The starting design was a 119-residue nanobody directed at an Fe/B12 periplasmic-binding domain-containing protein from Streptomycetaceae, possibly just one domain of it. Every structure and binding outcome described here was computed, not measured.

Target sequence: MGYDVYITRRENWWDQEGGYISTAEWEAAVEADPDLVMVPIPEGWQGSTEPVAETVPGKAAESRSEPLWWRAGRIAAKNPSDAMVTTMCQVAKVLDARVQGDDGEYYEDGVLIDDGTGSLK

Starting nanobody: QVQLQESGGGLVQSGGSLRLSCAASRNIFIFKVMGWYRQAPGNQRELVASIFSGGRTNYVDSVKGRFTISRDIAENTVYLQMNSLNPEDTAVYYCKGVYDSDDGLDDYWGKGTQVTVSS

Computed backbone of the complex, before any changes:
């Protein structure tokens, strides 16, 4: 069991309705971010072709590359480092989106928001 | 597939209590989040409380301190304990489970249970 963090335009990451982040928007946001790069899809790959980005090795986080997965109009990171959460918040601004953890909490500028305004409506 | 069935609704006087149950046909650990929603006549269905796979809970402001969401994993059941009820809590209450499949998120809804709070 882990802890995931999401970039989403929807009110909550588990919502099916609401703002959708297209693959084109995601790819453009990654290209604009100096700490991220799109992972190439291998030739002959028969699995999912949904876009994946990763941190540029030895740069923002000074850690191993961490992946970001686009799925169904949102971006997810599995067990992200604090540095990755900060990067996700920066990308979310470009996407006009918010960063939300598995348990429904919100992050802004890499910092957890826990003042009741990030609680369920 | 998974089926959710709510029970425990009914008529109660203002200030009273009810406990709703949401029985799942399969292990509830398959859901990343489960929650209770409610819909009063003429309104949109609104989230009330959530319980996440790790056991954390969240509530909307209007029910904080009065409602408690919980689960019994062995019985595949999620509960909503509702205390200090007032007439504005009158609604059909629905249980929802969110499954994270390869294609994205799948929502599973119960059929709802009526809660009516008389003044």
């Amino acid at each position: 069991m882990g802890y995931d963090v999401y970039i989403t335009r929807r009110e909550n990451w588990w919502d099916q309705e609401g703002g959708y982040i297209s693959t084109a928007e995601w790819e453009a946001a990654v290209e604009a971010d100096p700490d991220l790069v799109m992972v190439p899809i291998p030739e002959g790959w028969q699995g999912s072709t949904e876009p994946v980005a990763e941190t540029v090795p030895g740069k923002a986080a000074e850690s191993r590359s961490e992946p970001l997965w686009w799925r169904a109009g949102r971006i997810a990171a599995k067990n992200p480092s604090d540095a990755m959460v900060t990067t996700m918040c920066q990308v979310a601004k470009v996407l006009d989106a918010r960063v939300q953890g598995d348990d429904g909490e919100y992050y802004e500028d890499g910092v957890l928001i826990d003042d009741g305004t990030g609680s369920l409506k | 597939q998974v089926q959710l069935q709510e029970s425990g609704g009914g008529l109660v006087q203002s200030g009273g209590s009810l406990r709703l149950s949401c029985a799942a046909s399969r292990n509830i650990f398959i859901f990343k989040v489960m929650g209770w929603y409610r819909q009063a006549p003429g309104n949109q269905r609104e989230l009330v409380a959530s319980i996440f796979s790790g056991g954390r809970t969240n509530y909307v402001d209007s029910v904080k301190g009065r409602f408690t969401i919980s689960r019994d994993i062995a019985e595949n059941t999620v509960y909503l304990q509702m205390n200090s009820l007032n007439p504005e809590d009158t609604a059909v209450y629905y249980c929802k489970g969110v499954y994270d499949s390869d294609d994205g998120l799948d929502d599973y809804w119960g059929k709802g249970t009526q809660v009516t709070v008389s003044s």

Residues are numbered sequentially along each chain, not by an antibody scheme, and substitutions always refer to the binder. The binder's Val33, Phe52, Val98 and Leu105 gathered around target Trp14. Nearby, binder Lys32, Arg56 and Asp100 formed salt bridges, while framework residues Leu47 and Val60 rested against target Leu120. This design was the first lead.

Round 1 tested p.Leu105Phe in CDR3, where leucine lay against target Trp13, Trp14 and Arg74 and made a backbone hydrogen bond to Gln16. Predicted affinity was essentially unchanged, and the lead stayed. The ring reached target Tyr6 but left Trp14, apparently an even trade.

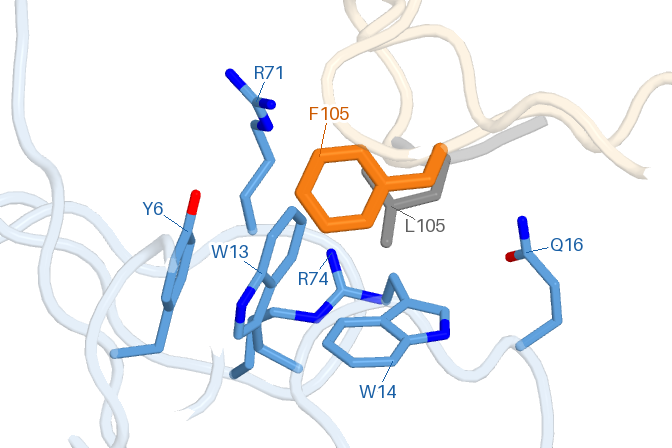
Binder p.Leu105Phe near target Tyr6, Trp13, Trp14 and Arg74, with the old side chain gray, the new one orange and target residues blue. Here and below, any dashes link polar atoms that lie close in one sampled model; only those that persist from model to model count as bonds in the text.

Round 2 combined p.Lys32Ser and p.Asp100Gly. Lys32, in CDR1, bridged target Asp4 and Asp102, hydrogen-bonded to Tyr6 and touched Trp13; Asp100, in CDR3, paired with target Arg71. The variant came out behind in the prediction. It had no reliable pose, plausibly because neither replacement could maintain a salt bridge.

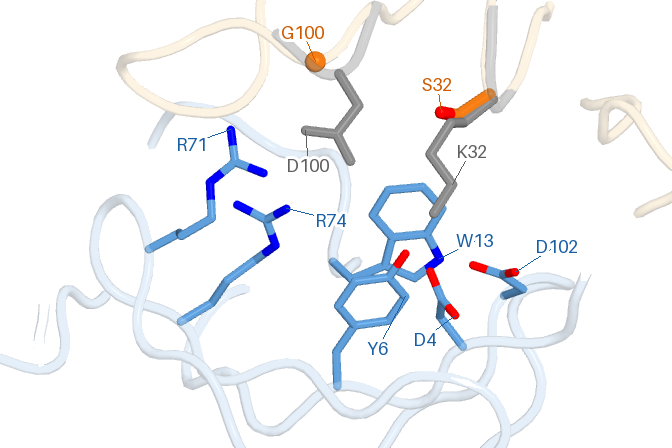
Binder p.Lys32Ser and p.Asp100Gly, laid onto the earlier pose, near target Asp4, Arg71 and Asp102.

In round 3, p.Lys32Phe replaced the same lysine, and p.Asp102Val altered a CDR3 residue that only grazed target Arg71. Computed binding went down. The binder could not be placed with confidence; an uncharged ring facing the target's aspartates seemed the likelier cause, although the valine was not tested separately.

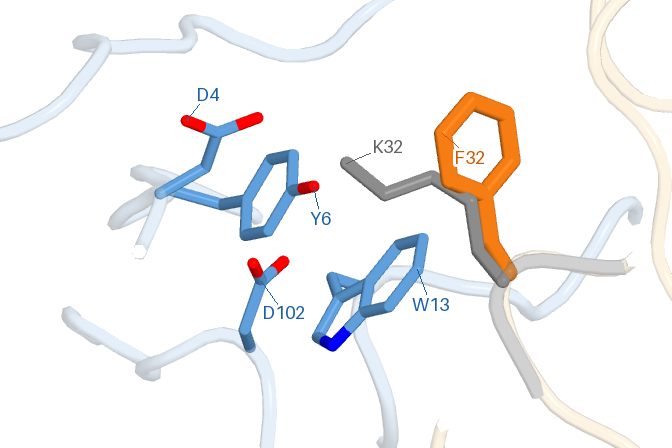
Binder p.Lys32Phe, laid onto the earlier pose, near target Asp4, Tyr6, Trp13 and Asp102.

Round 4 lengthened that peripheral binder aspartate beside target Arg71 with p.Asp102Glu. The variant scored level with the current lead and was not kept. Glutamate kept the charge and remained just as marginal, and the loss of a backbone hydrogen bond from binder Ser101 to target Arg71 had no evident cost.

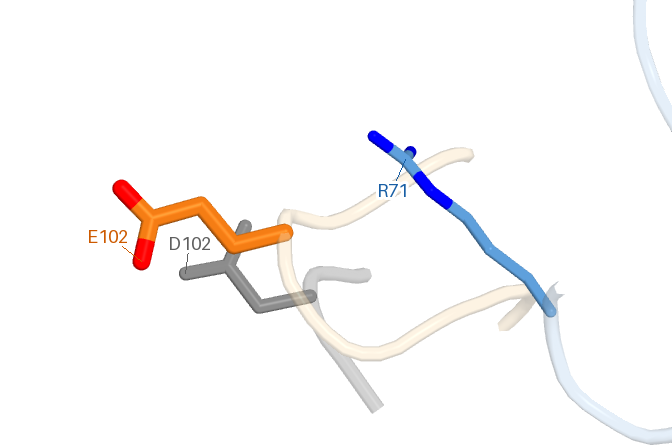
Binder p.Asp102Glu beside target Arg71.

Round 5 paired p.Val33Ile, at a CDR1 contact with target Trp14, with p.Asp100Thr, at the salt bridge to target Arg71. Predicted affinity decreased. No dependable pose emerged, so the lost charge, though a reasonable suspect, could not be separated from the larger branched side chain.

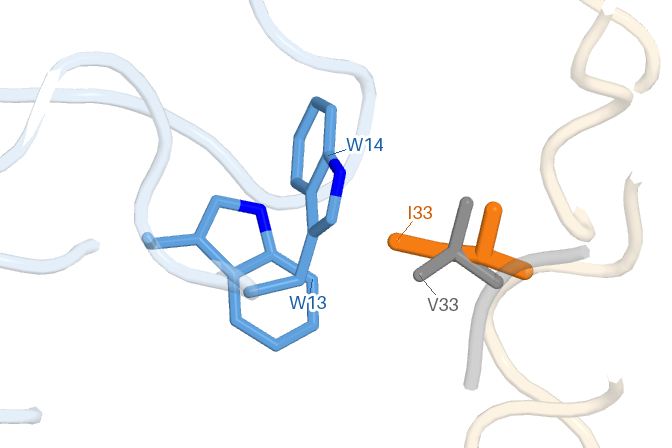
Binder p.Val33Ile beside target Trp13 and Trp14.

Round 6 introduced p.Gly54Arg in CDR2, where glycine had no consistent contact with the target. The substitution was predicted to stabilize the complex, and the variant became the current lead. Arginine reached target Tyr3 and Asp103, although binder Arg56 lost its salt bridge to the latter. A long cationic side chain probably suited this aromatic, acidic patch.

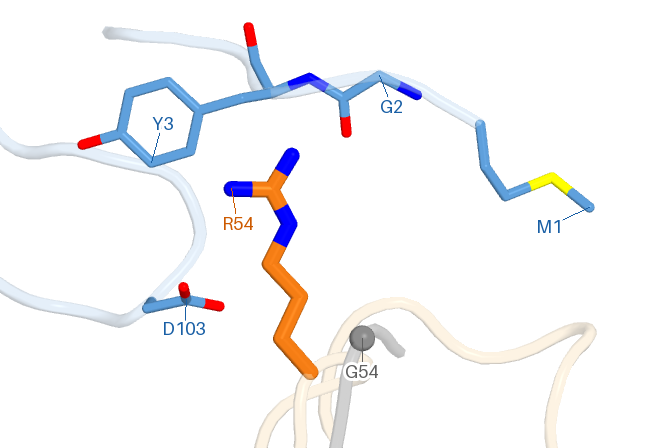
Binder p.Gly54Arg near target Met1, Gly2, Tyr3 and Asp103.

Round 7 made p.Leu105Tyr and p.Asp107Leu in CDR3. Leu105 sat against the target's tryptophans and Arg74, and Asp107 against target Gln16. The pair scored far below the current lead. Its placement was uncertain. Since phenylalanine had been tolerated at 105, the added hydroxyl or a greasy leucine beside the polar glutamine may have been responsible.

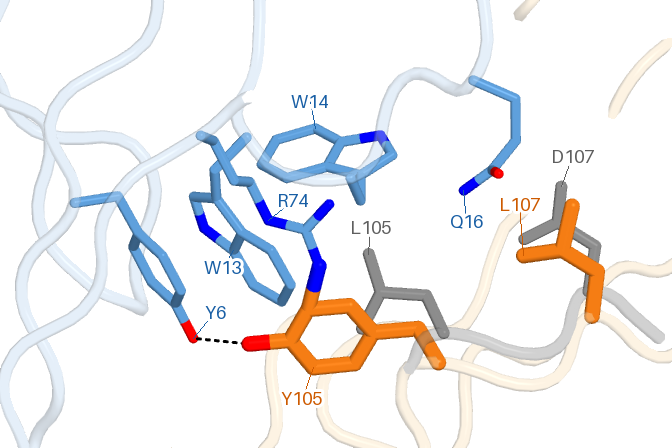
Binder p.Leu105Tyr and p.Asp107Leu near target Trp13, Trp14, Gln16 and Arg74.

In round 8, p.Arg54Asn shortened the side chain touching target Tyr3 and Asp103. It came with p.Asp100Leu, whose aspartate paired with target Arg71 but also lay near the like-charged target Asp4. Computed binding fell sharply, leaving no trustworthy pose. Removing both charges presumably outweighed any relief of repulsion.

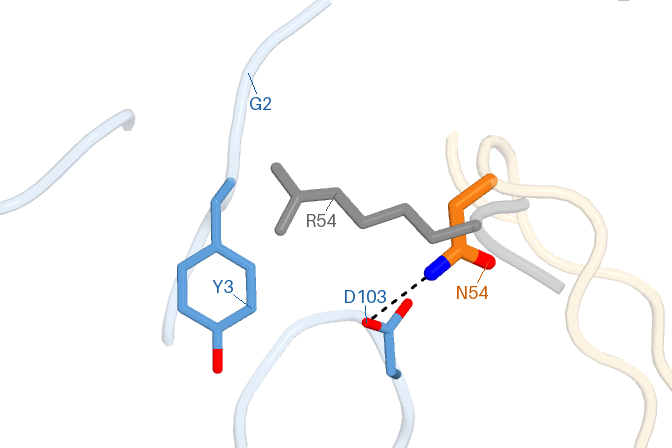
Binder p.Arg54Asn near target Gly2, Tyr3 and Asp103.

Round 9 changed only the aspartate between target Arg71 and Asp4, through p.Asp100Trp. The prediction put this variant behind the current lead. The indole spread across target Tyr6, Trp13, Arg71, Arg74 and Ala76, and the binder gained contacts with target Leu120 elsewhere. The extra packing apparently did not compensate for the salt bridge.

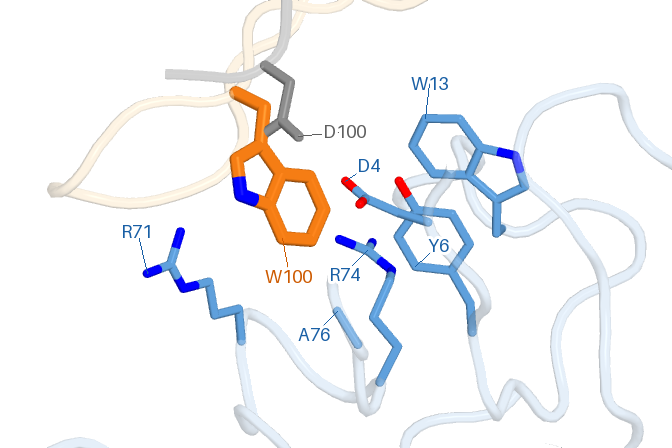
Binder p.Asp100Trp among target Asp4, Tyr6, Trp13, Arg71, Arg74 and Ala76.

Round 10 joined p.Arg54Gly, removing the contact with target Tyr3 and Asp103, to p.Leu105Met beside the target's tryptophans. Predicted affinity decreased greatly, and no pose was well supported. The starting design had docked with Gly54, which suggested that flexible methionine added a penalty of its own.

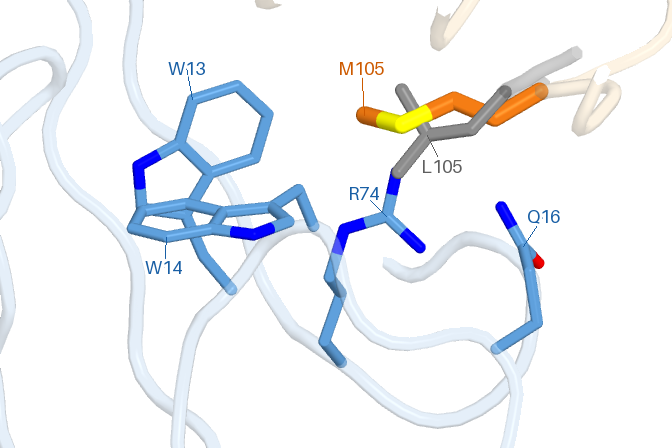
Binder p.Leu105Met near target Trp13, Trp14, Gln16 and Arg74.

Round 11 tested p.Phe52Arg with p.Asp102Asn. Binder Phe52, in CDR2, covered target Trp14, Asp103 and Gly104, whereas binder Asp102 hardly reached target Arg71. The pair was predicted to destabilize the complex severely. The binding mode was unresolved, but losing a central aromatic contact probably mattered more than the peripheral change.

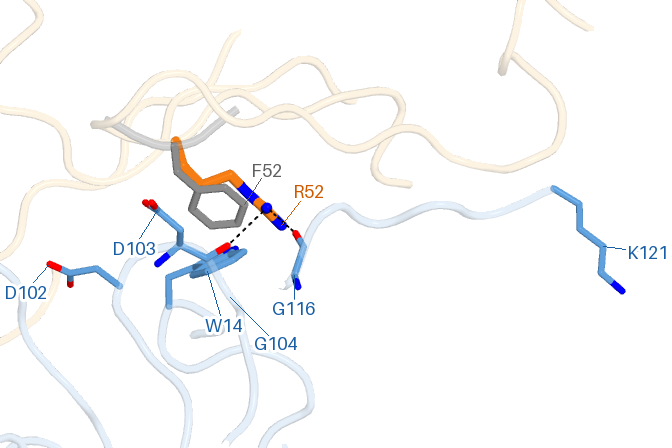
Binder p.Phe52Arg near target Trp14, Asp102, Asp103 and Gly104.

Round 12 combined p.Asn58Lys with p.Leu105Phe. In the current lead, Asn58 of CDR2 merely brushed target Gly116 and Ser119, and Leu105 still met target Trp13, Trp14 and Arg74. The variant came out ahead in the prediction, and both substitutions were carried forward.

Lys58 formed a salt bridge with target Asp114, hydrogen-bonded to the Gly104 backbone and lay along Gly118 and Leu120. Phe105 added target Tyr6, to which binder Lys32 lost its hydrogen bond, while binder Leu47, Tyr59 and Asp61 engaged the target's C-terminal tail. Given round 1, the lysine's reach and charge probably contributed most, although it was never tested alone.

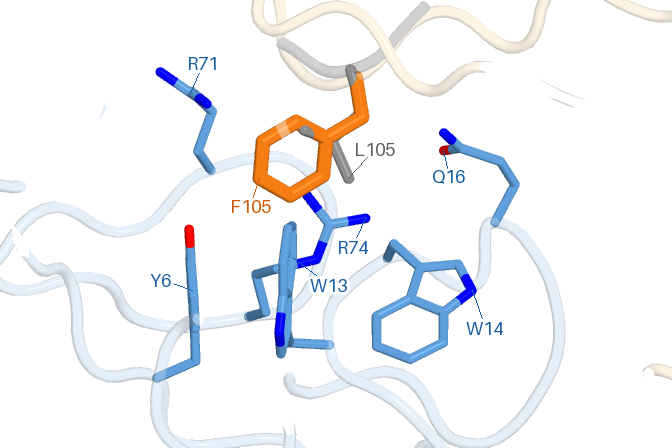
Binder p.Leu105Phe among target Tyr6, Trp13, Trp14, Gln16 and Arg74.

In round 13, p.Lys58His replaced the link to target Gly104 and Asp114, and p.Phe105Leu removed the ring touching target Tyr6. Computed binding went down. Leucine kept the target's tryptophans and Arg74, but histidine found no stable partner and contacts with target Leu120 fell away. This was consistent with position 58 benefiting from a long, charged side chain.

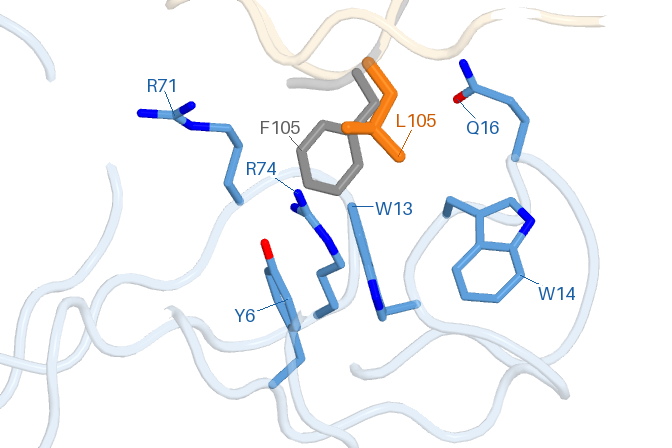
Binder p.Phe105Leu among target Tyr6, Trp13, Trp14, Gln16 and Arg74.

Round 14 brought p.Val33Ala, at a residue now touching both target Trp13 and Trp14, together with p.Lys58Asn, at the link to target Gly104 and Asp114. The result scored far below the current lead and could not be docked convincingly. Earlier leads had docked with Asn58, so reduced packing at 33 probably compounded the loss of the lysine.

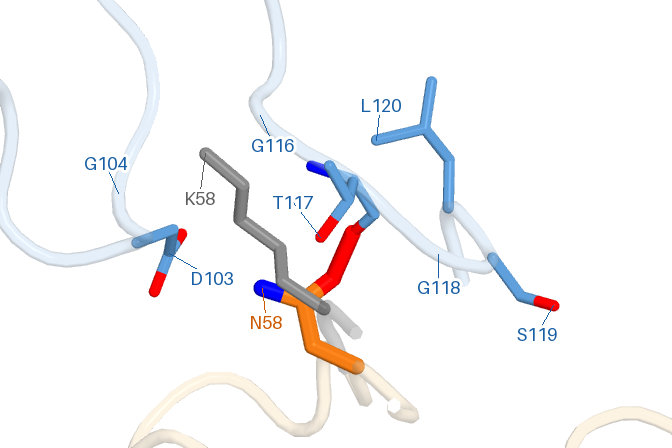
Binder p.Lys58Asn near target Asp103, Gly104 and the stretch from Gly116 to Leu120.

Round 15 made p.Lys32Leu and p.Arg54Phe. Lys32 bridged target Asp4 and Asp102, while Arg54 touched target Tyr3 and Asp103 and hydrogen-bonded to the Gly2 backbone. Predicted affinity dropped steeply. With no credible pose to inspect, the simplest inference was that hydrophobic groups could not replace cations along this acidic surface.

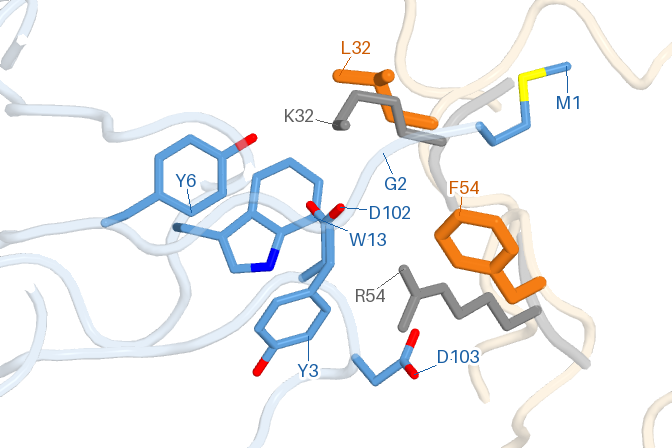
Binder p.Arg54Phe and p.Lys32Leu near target Tyr3, Trp13, Asp102 and Asp103.

Round 16 paired p.Val33Phe, beside target Trp13 and Trp14, with p.Asp107Ser, where aspartate now only skimmed target Gln16. Computed binding went up by a large margin, and this variant became the current lead.

Phe33 contacted both tryptophans, and Ser107 settled against target Gln16. Binder Leu47 gained target Trp14, binder Phe52 gained Trp13, and binder Lys96 hydrogen-bonded to the Trp14 backbone. Binder Phe105 gave up Trp14, and Arg54 lost its backbone hydrogen bond. The larger ring may have completed an aromatic cluster while the small, neutral serine eased the fit, but their shares were not separable.

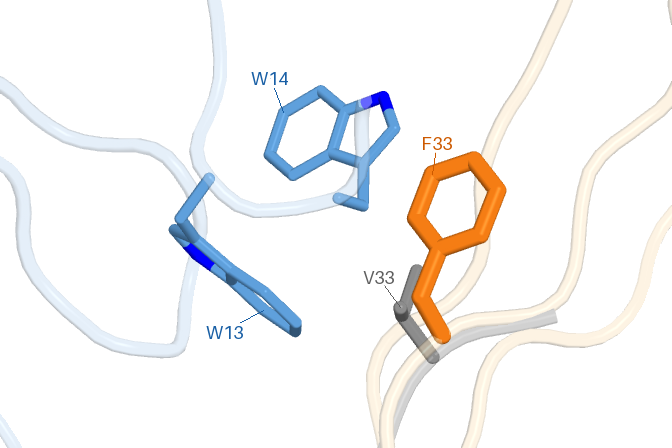
Binder p.Val33Phe beside target Trp13 and Trp14.

Round 17 tested p.Tyr99Asp at a CDR3 position with no persistent target contact. The variant came out behind in the prediction. Aspartate did not engage the target either, so contacts did not explain the result; an effect on loop shape was possible.

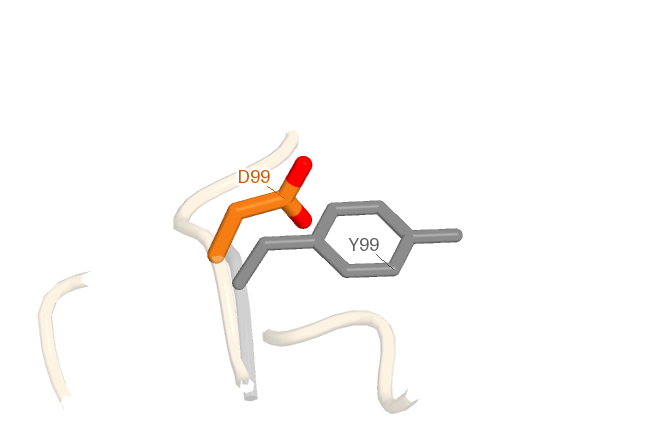
Binder p.Tyr99Asp, with no target residue close enough to be drawn.

In round 18, p.Val98Ala trimmed a contact with target Trp14, and p.Asp100Leu replaced the partner of target Arg71. Together they were predicted to destabilize the complex. Ala98 still touched Trp14, Leu100 met target Tyr6, Arg71 and Arg74, and binder Asp102 took over the salt bridge. However, binder Phe52 and Phe105 both left target Trp13, suggesting a disturbed aromatic cluster.

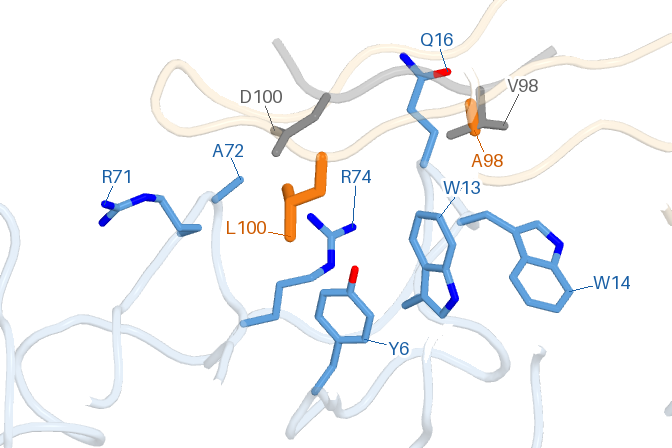
Binder p.Asp100Leu and p.Val98Ala near target Tyr6, Trp13, Trp14, Arg71 and Arg74.

Round 19 combined p.Tyr99Asp, at the non-contacting tyrosine, with p.Asp100Leu, at the salt bridge to target Arg71. The variant scored far below the current lead. Asp99 again found no partner, Leu100 rested on target Tyr6 and Trp13, and binder Ser107 gained a hydrogen bond to target Gln16. The drop exceeded that in round 17, implicating the lost salt bridge as an additional cost.

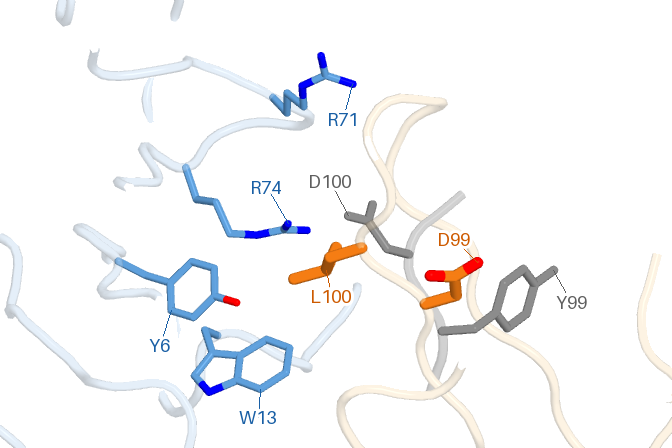
Binder p.Asp100Leu and p.Tyr99Asp, with target Tyr6, Trp13, Arg71 and Arg74.

The best design overall came from round 16 and carried p.Val33Phe, p.Gly54Arg, p.Asn58Lys, p.Leu105Phe and p.Asp107Ser. It scored far above the starting design, with a confidently predicted interface.

Final nanobody: QVQLQESGGGLVQSGGSLRLSCAASRNIFIFKFMGWYRQAPGNQRELVASIFSRGRTKYVDSVKGRFTISRDIAENTVYLQMNSLNPEDTAVYYCKGVYDSDDGFDSYWGKGTQVTVSS

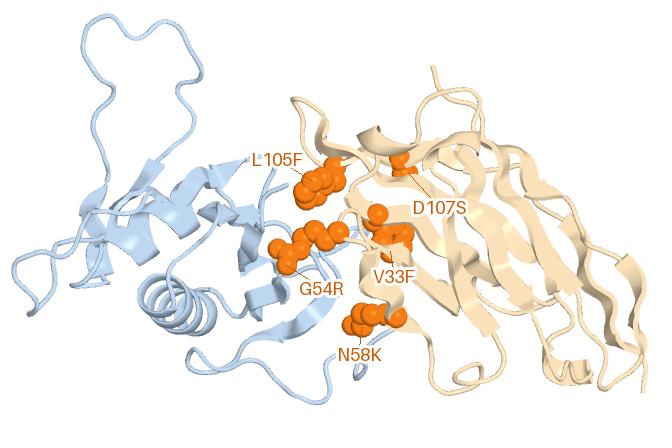
The whole final complex, with the target pale blue, the binder pale orange and side chains differing from the start as orange spheres.

Overall, the predictions favored a hydrophobic, largely aromatic core around target Trp13 and Trp14, built from binder Phe33, Phe52 and Phe105 with support from Leu47 and Val98. Around it they favored long cationic side chains on the binder: Lys32 for target Asp4 and Asp102, Arg54 for target Tyr3 and Asp103, and Lys58 for the backbone of target Gly104. Binder Asp100 supplied the opposite charge for target Arg71. At the edges, a small polar residue at binder position 107 suited target Gln16, and binder Leu47 and Val60 covered target Leu120.

The predictions argued against exchanging these charged residues for neutral ones, even when packing increased, and against shrinking or charging the core, although much of that evidence came from paired substitutions. They also disfavored aspartate in place of binder Tyr99, despite that position's lack of steady target contact.